Side-chain substitutions in a nanobody against a bacterial glyoxalase-family protein

The target was a bacterial protein of the glyoxalase/bleomycin resistance/dioxygenase superfamily.

Target sequence: MKIEHVAIWVKDLETTRKFYQKYFKASVNDLYHNATKGFTSYFLTFESGARLEIMQRTDIVIGHEADSLGWAHIAFSVGSKEQVVALTERLVADGYACLNGPRLTGDGYFESVVEDPEKNLIEITE

Starting nanobody (VHH), numbered sequentially along the chain: EVQLVESGGGLVQPGGSLRLSCAASGFTLRYWGMSWVRQAPGKGLEWIGRILPFGKTDYNPSLQSLVTISRDNSKNTLYLQMNSLRAEDTATYYCARDPSYEISSYDYWGQGTTVTVSS

Modelled complex:
Amino acid sequence: MKIEHVAIWVKDLETTRKFYQKYFKASVNDLYHNATKGFTSYFLTFESGARLEIMQRTDIVIGHEADSLGWAHIAFSVGSKEQVVALTERLVADGYACLNGPRLTGDGYFESVVEDPEKNLIEITE
Amino acid sequence: EVQLVESGGGLVQPGGSLRLSCAASGFTLRYWGMSWVRQAPGKGLEWIGRILPFGKTDYNPSLQSLVTISRDNSKNTLYLQMNSLRAEDTATYYCARDPSYEISSYDYWGQGTTVTVSS
Repeated sequence: MKIEHVAIWVKDLETTRKFYQKYFKASVNDLYHNATKGFTSYFLTFESGARLEIMQRTDIVIGHEADSLGWAHIAFSVGSKEQVVALTERLVADGYACLNGPRLTGDGYFESVVEDPEKNLIEITE
Repeated sequence: EVQLVESGGGLVQPGGSLRLSCAASGFTLRYWGMSWVRQAPGKGLEWIGRILPFGKTDYNPSLQSLVTISRDNSKNTLYLQMNSLRAEDTATYYCARDPSYEISSYDYWGQGTTVTVSS
């Protein structure tokens, strides 16, 4: 058994798609659109084969609060401590927030925490 | 052991300025998000703002013209500069370490430093 995909609701589908393609090497399928439901989505596929579904619907506009129950983040393994630092610094230079690290965590992972364009949380780990 | 110690509070006249300090020990401040929070007498906690590991600051919109958060990584110390102080800024001021994903809320707080704005 493996996680085939996870899904997030977003407000700006195209900005989110471009972000994951640019920084996380995602490939994307054709846009799915259901006009009756006001629903659009992409599937983003990463090098491992795992997928992220990004979804938009015209009536979904309320974001999650900090410290809410539910899924907290997505983590990407980028291969090395040097790659964690390099990607984090690139994201910060391009205007995205780093909320923590890069540092060694108490449980032994070298990682940082960053935000995507809609403040969804990403761990970048080796 | 993680510790945060605020200082620099005291009595200040209306229109005055004050810089508060938060000395951190037991961790490297530069790798953590850090917040300032205040509590006026008889009121709840009010978030002032934060500074992130690469220096980005975010402020409570109602206070952003009055406050500046900074840090000195060589001293492991966080600062809050407050200007144009008014009686309503009378409060106890706390620094707090923003959570990592290992911890869901502020995991460490200082004991606070009291600012009184009065003639």

All structures and binding effects described here were computed, and only experiments could confirm them.

1. The substitution S105H, in the binder's CDR3, left the modelled interaction about as strong as before. Ser105 had only grazed target Asp67, and the larger histidine found no lasting partner, so little contact was lost and none gained. The starting design remained the parent sequence, against which the next mutant was compared.

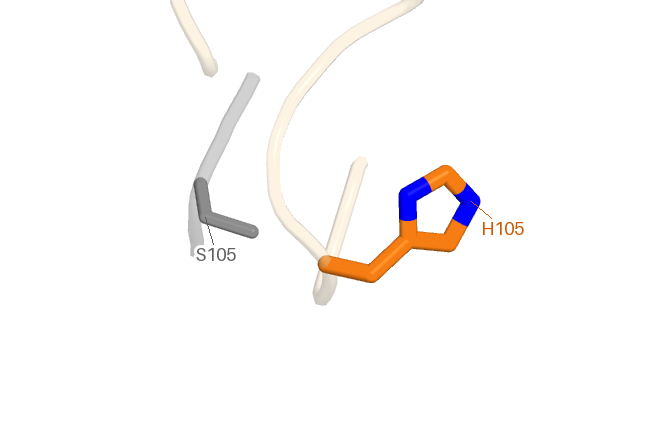
S105H is shown with the old binder laid onto the new pose, the old side chain gray and the new one orange; target residues, blue in close-ups, are too distant to appear here. Here and below, any dashes link polar atoms that lie close in one sampled model; only those that persist from model to model count as bonds in the text.

2. With R50M in CDR2, the mutant scored far below the parent sequence. Arg50 had made only glancing contact with target Leu99 and Glu115, yet with the flexible, uncharged methionine the binder could not be placed reliably on the target. Such light contacts did not explain so large a loss.

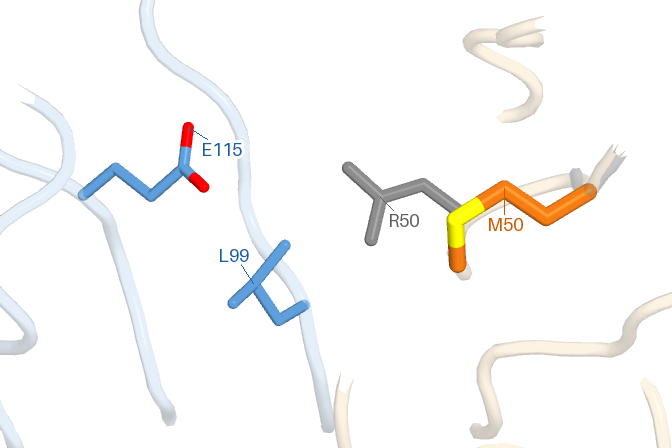
R50M is overlaid on the parent's pose, beside target Leu99 and Glu115.

3. F54Q, also in CDR2, was predicted to destabilize the complex severely. Phe54 had nestled against Thr88, Glu89 and Val92 of a target helix and Cys98 and Pro102 of a target loop. The mutant had no dependable binding geometry, probably because a polar amide could not replace the broad nonpolar ring between helix and loop.

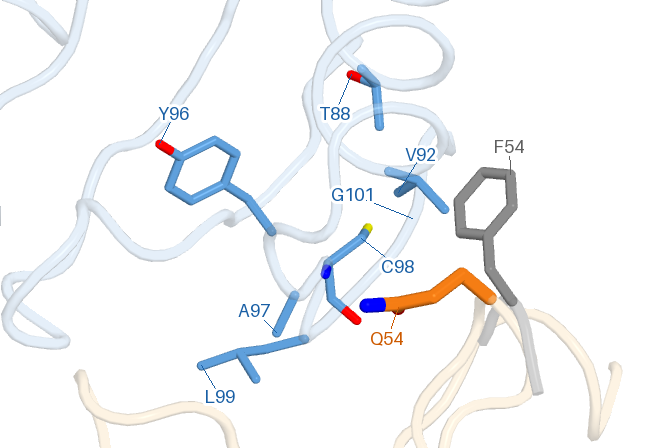
F54Q is overlaid on the parent's pose, among target residues including Thr88, Val92 and Cys98.

4. The modelled interface improved with S100P in CDR3. Serine had lightly touched target Asn100 and Arg103, whereas proline packed against target Asn100 and Val113. Its nonpolar ring plausibly suited the valine, and its restricted backbone may also have steadied the binder's loop. This mutant became the parent sequence.

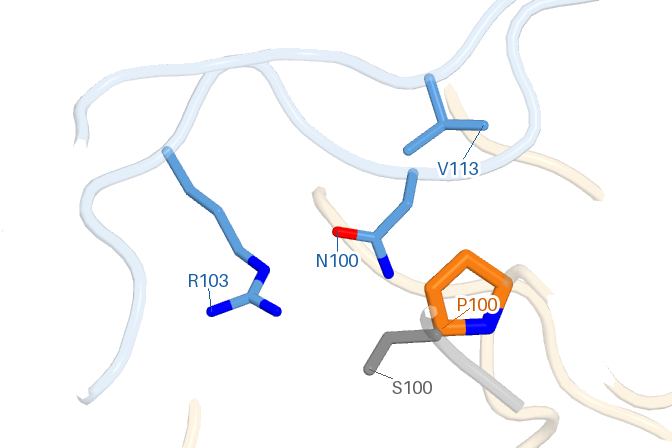
S100P is shown with target Asn100, Arg103 and Val113.

5. The CDR2 substitution L52S made the modelled interaction much weaker. Leu52 had rested against target Leu99, and with serine no convincing arrangement of the complex emerged. A small hydroxyl-bearing side chain was presumably too short and too polar to cover the target's leucine.

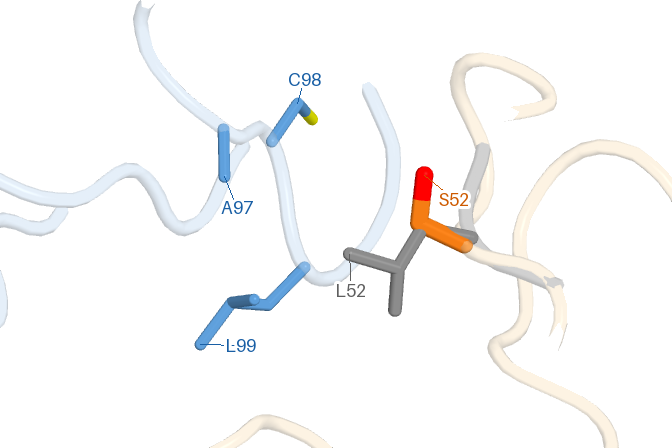
L52S is superimposed on the parent's pose, near target Ala97, Cys98 and Leu99.

6. G33R, in CDR1, caused the modelled interface to deteriorate sharply. Gly33 had just reached target Leu99, and arginine, for all its length, only skimmed target Leu99 and Asn100. These contacts did not account for the loss, although the position may have needed glycine's small size or backbone freedom.

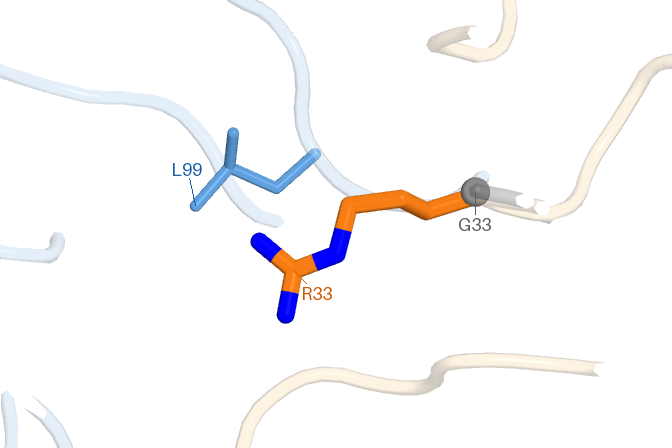
G33R is shown beside target Leu99.

7. The CDR3 mutant Y101F scored below the parent sequence. Tyr101 had lain against target His73, Val113, Leu121 and Glu123, and had formed a hydrogen bond with that glutamate. Phenylalanine kept most of the packing but lost the hydrogen bond and the Leu121 contact. Since the two side chains differ only by a hydroxyl, that group appeared useful on this partly acidic surface.

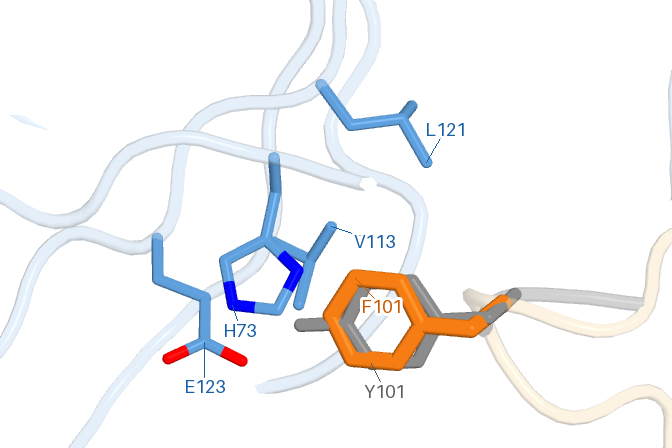
Y101F is shown with target His73, Val113, Leu121 and Glu123.

8. At the same position, Y101H weakened the modelled interaction. Histidine still packed against target His73, Val113 and Glu123 and even preserved the hydrogen bond to Glu123, but it no longer reached Leu121. Hydrogen bonding alone therefore seemed insufficient, and tyrosine's larger, less polar ring probably mattered too.

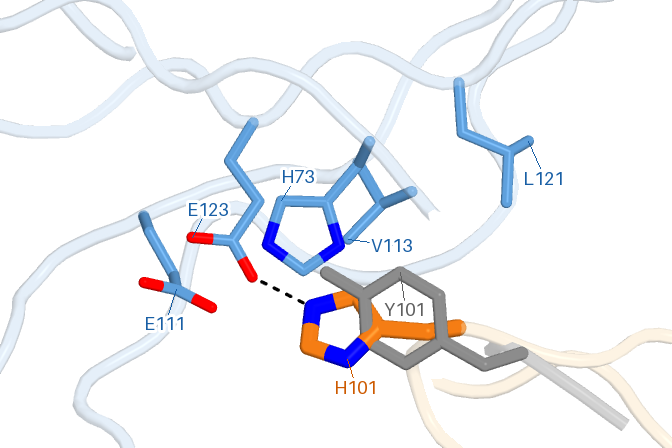
Y101H is shown with target His73, Glu111, Val113, Leu121 and Glu123.

9. Y101G was predicted to destabilize the complex. The ring's packing and the hydrogen bond to target Glu123 disappeared, leaving faint contact with target Asp67 and Leu121. Binder Pro100 gained packing against target Leu99, evidently too little to compensate. Tyrosine stayed, and the three replacements together suggested that its value lay in combining a large ring with a hydrogen-bond donor.

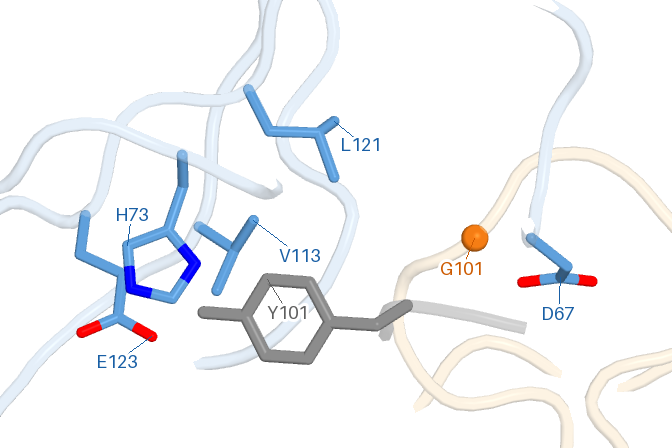
Y101G is shown with target Asp67, His73, Val113, Leu121 and Glu123.

10. In CDR1, Y31G made the modelled interface deteriorate. Glycine retained the main-chain hydrogen bonds that Tyr31 had made to target Asn100 and to the backbone of Gly101, but lost the packing against Gly101 and Arg103. The side chain thus appeared to contribute in its own right, as a flat ring can when it lies over a glycine or along an arginine.

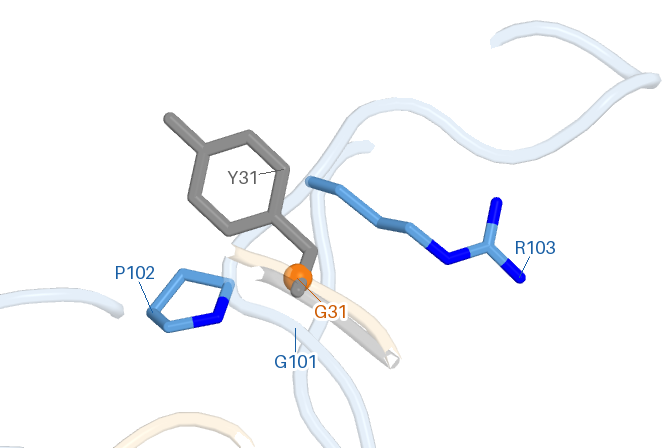
Y31G is shown with target Gly101, Pro102 and Arg103.

11. The Y31L mutant scored below the parent sequence. Leucine kept both the packing and the backbone hydrogen bond with target Gly101, but gave up the contact with target Arg103 and the main-chain hydrogen bond to Asn100. A branched aliphatic group seemed a poor stand-in for the longer, flatter tyrosine, which was retained.

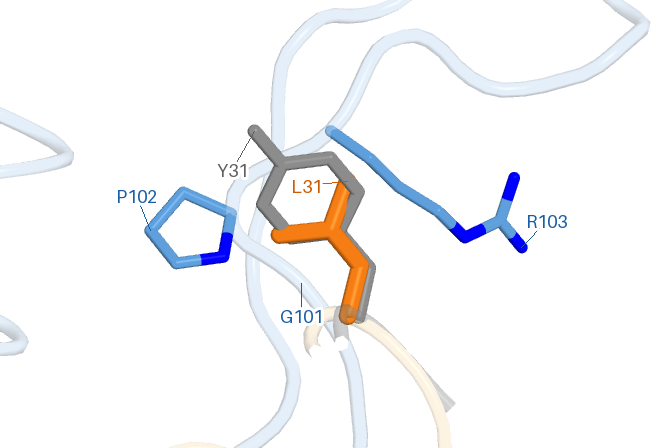
Y31L is shown beside target Gly101, Pro102 and Arg103.

12. The modelled interaction became far weaker with F54W in CDR2. Phenylalanine had fitted among target Thr88, Glu89, Val92, Cys98 and Pro102, whereas the tryptophan mutant could not be positioned with any certainty. Its indole may have been too bulky. Taken with F54Q, this suggested a site selective for size and shape as well as nonpolar character.

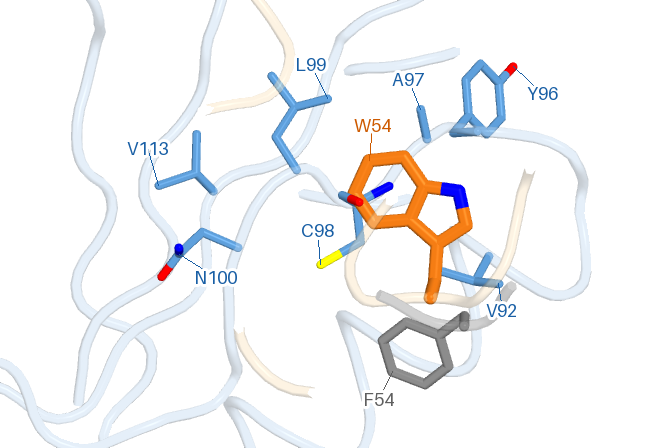
F54W is overlaid on the parent's pose, among target residues including Val92, Cys98 and Val113.

13. D98I, near the start of CDR3, was predicted to stabilize the complex. Asp98 had made no persistent contact with the target, and isoleucine only brushed target Asn100, but binder Tyr101 gained a hydrogen bond to target Glu111. The benefit may have been indirect, arising from a shift in the loop or from less negative charge near an acidic surface. D98I joined S100P in the parent sequence.

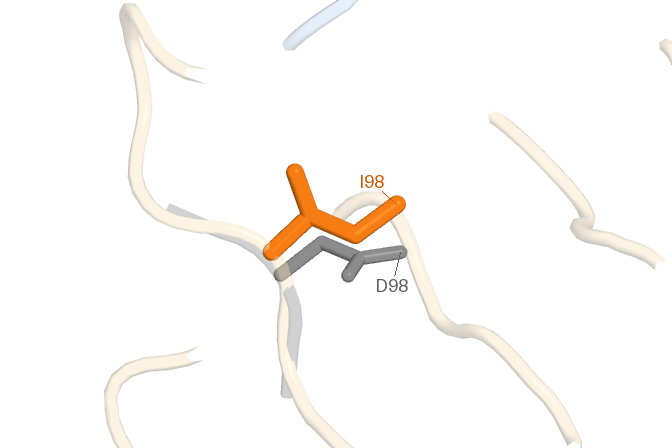
D98I is shown with no target residue near enough to be drawn.

14. With W32Q in CDR1, the modelled interface deteriorated. Trp32 had packed against target Arg103, and glutamine exchanged this for a hydrogen bond to target Asn100. An indole offers arginine a broad, electron-rich face, and the new polar contact was apparently worth less. Tryptophan was kept.

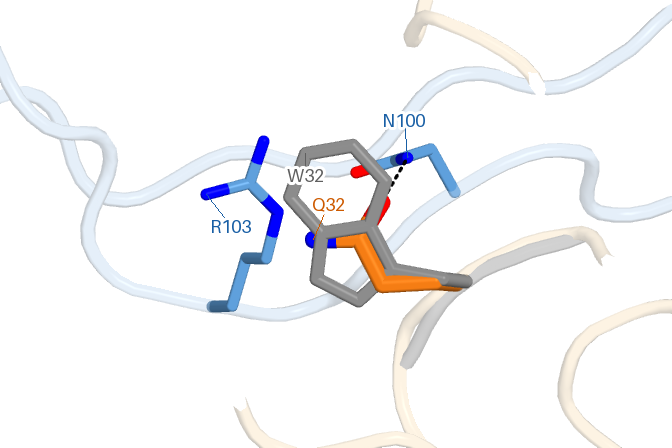
W32Q is shown with target Asn100 and Arg103.

15. The CDR3 mutant E102S scored above the parent sequence. Glu102 had held its negative charge close to target Asp67. Serine made only light contact with target Asp67 and Leu99, while binder Ser105 gained a hydrogen bond to Asp67. Relieving the repulsion probably let this stretch of CDR3 settle against the aspartate. E102S was carried forward into the parent sequence.

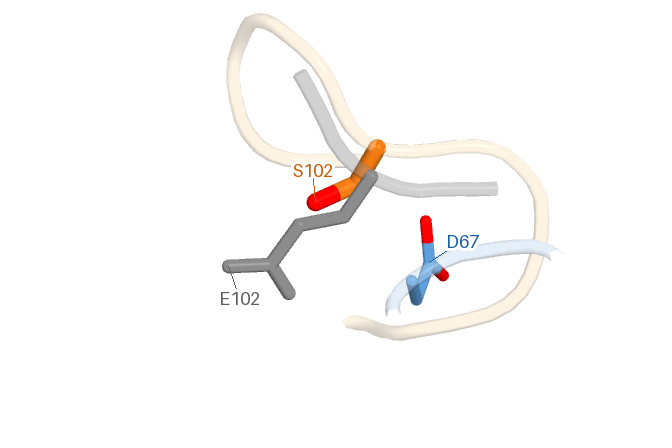
E102S is shown beside target Asp67.

16. R50Y, in CDR2, scored about level with the parent sequence and was not adopted. Arginine's marginal contact with target Leu99 vanished, and tyrosine made no steady contact of its own. Binder Ser102 gained a hydrogen bond to target Asp67, while binder Ile103 and Ser104 lost their backbone hydrogen bonds to it. Positive charge at position 50 thus seemed dispensable here. The contacts left unexplained why methionine, tested in an earlier parent sequence, had fared so much worse.

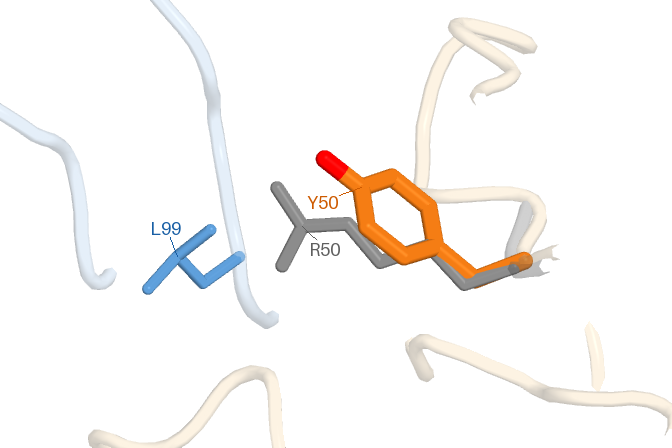
R50Y is shown beside target Leu99.

17. L52F, also in CDR2, left the predicted stability of the complex essentially unchanged. Phenylalanine packed against target Leu99 as leucine had. Binder Lys56 gained packing against target Ala97, and binder Ile103 against target Leu99, without a net advantage, so leucine stayed. Together with L52S, this suggested that the position needed a sizeable hydrophobic group but accepted different shapes.

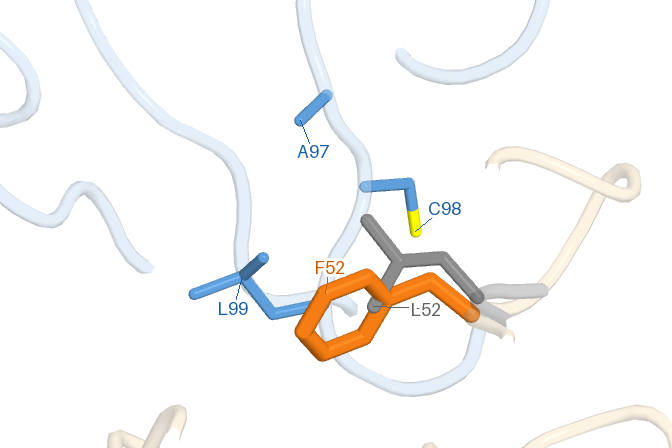
L52F is shown with target Ala97, Cys98 and Leu99.

The best design overall carried D98I, S100P and E102S, all in CDR3. It scored far above the starting design, and its interface was predicted with confidence.

Final sequence: EVQLVESGGGLVQPGGSLRLSCAASGFTLRYWGMSWVRQAPGKGLEWIGRILPFGKTDYNPSLQSLVTISRDNSKNTLYLQMNSLRAEDTATYYCARIPPYSISSYDYWGQGTTVTVSS

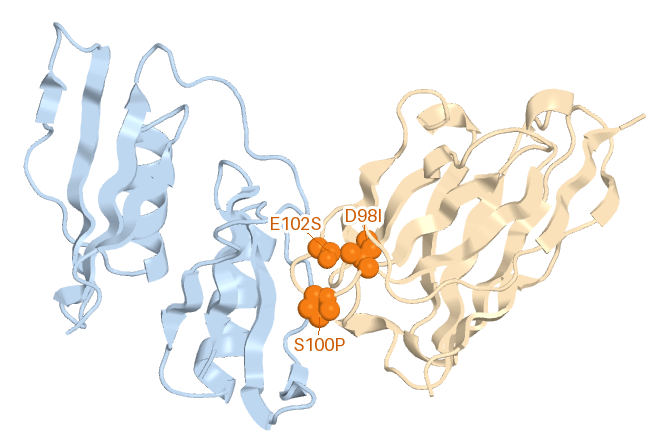
The whole final complex is shown with the target pale blue, the binder pale orange and the side chains that differ from the start as orange spheres.

The predictions favored a binder that covered the target stretch from Cys98 to Arg103 with aromatic and nonpolar side chains. In CDR1, this meant Tyr31 against target Gly101 and Arg103, and Trp32 against the same arginine. In CDR2, it meant leucine or phenylalanine at position 52 against target Leu99, and phenylalanine at 54 between that loop and the helix bearing target Val92. Binder Pro53 also packed along the loop, but was never varied.

In CDR3, the predictions favored isoleucine at 98, proline at 100 and tyrosine at 101, which combined packing against target His73 and Val113 with hydrogen bonds to target Glu111 and Glu123. They also favored a small, neutral serine at 102, followed by Ile103, Ser104 and Ser105, whose backbone and serine hydroxyls formed hydrogen bonds with target Asp67.

The choices to avoid, by these predictions, were acidic residues at binder positions 98 and 102, smaller side chains at 31, 32 and 101, and above all arginine at 33, methionine at 50, serine at 52, and glutamine or tryptophan at 54.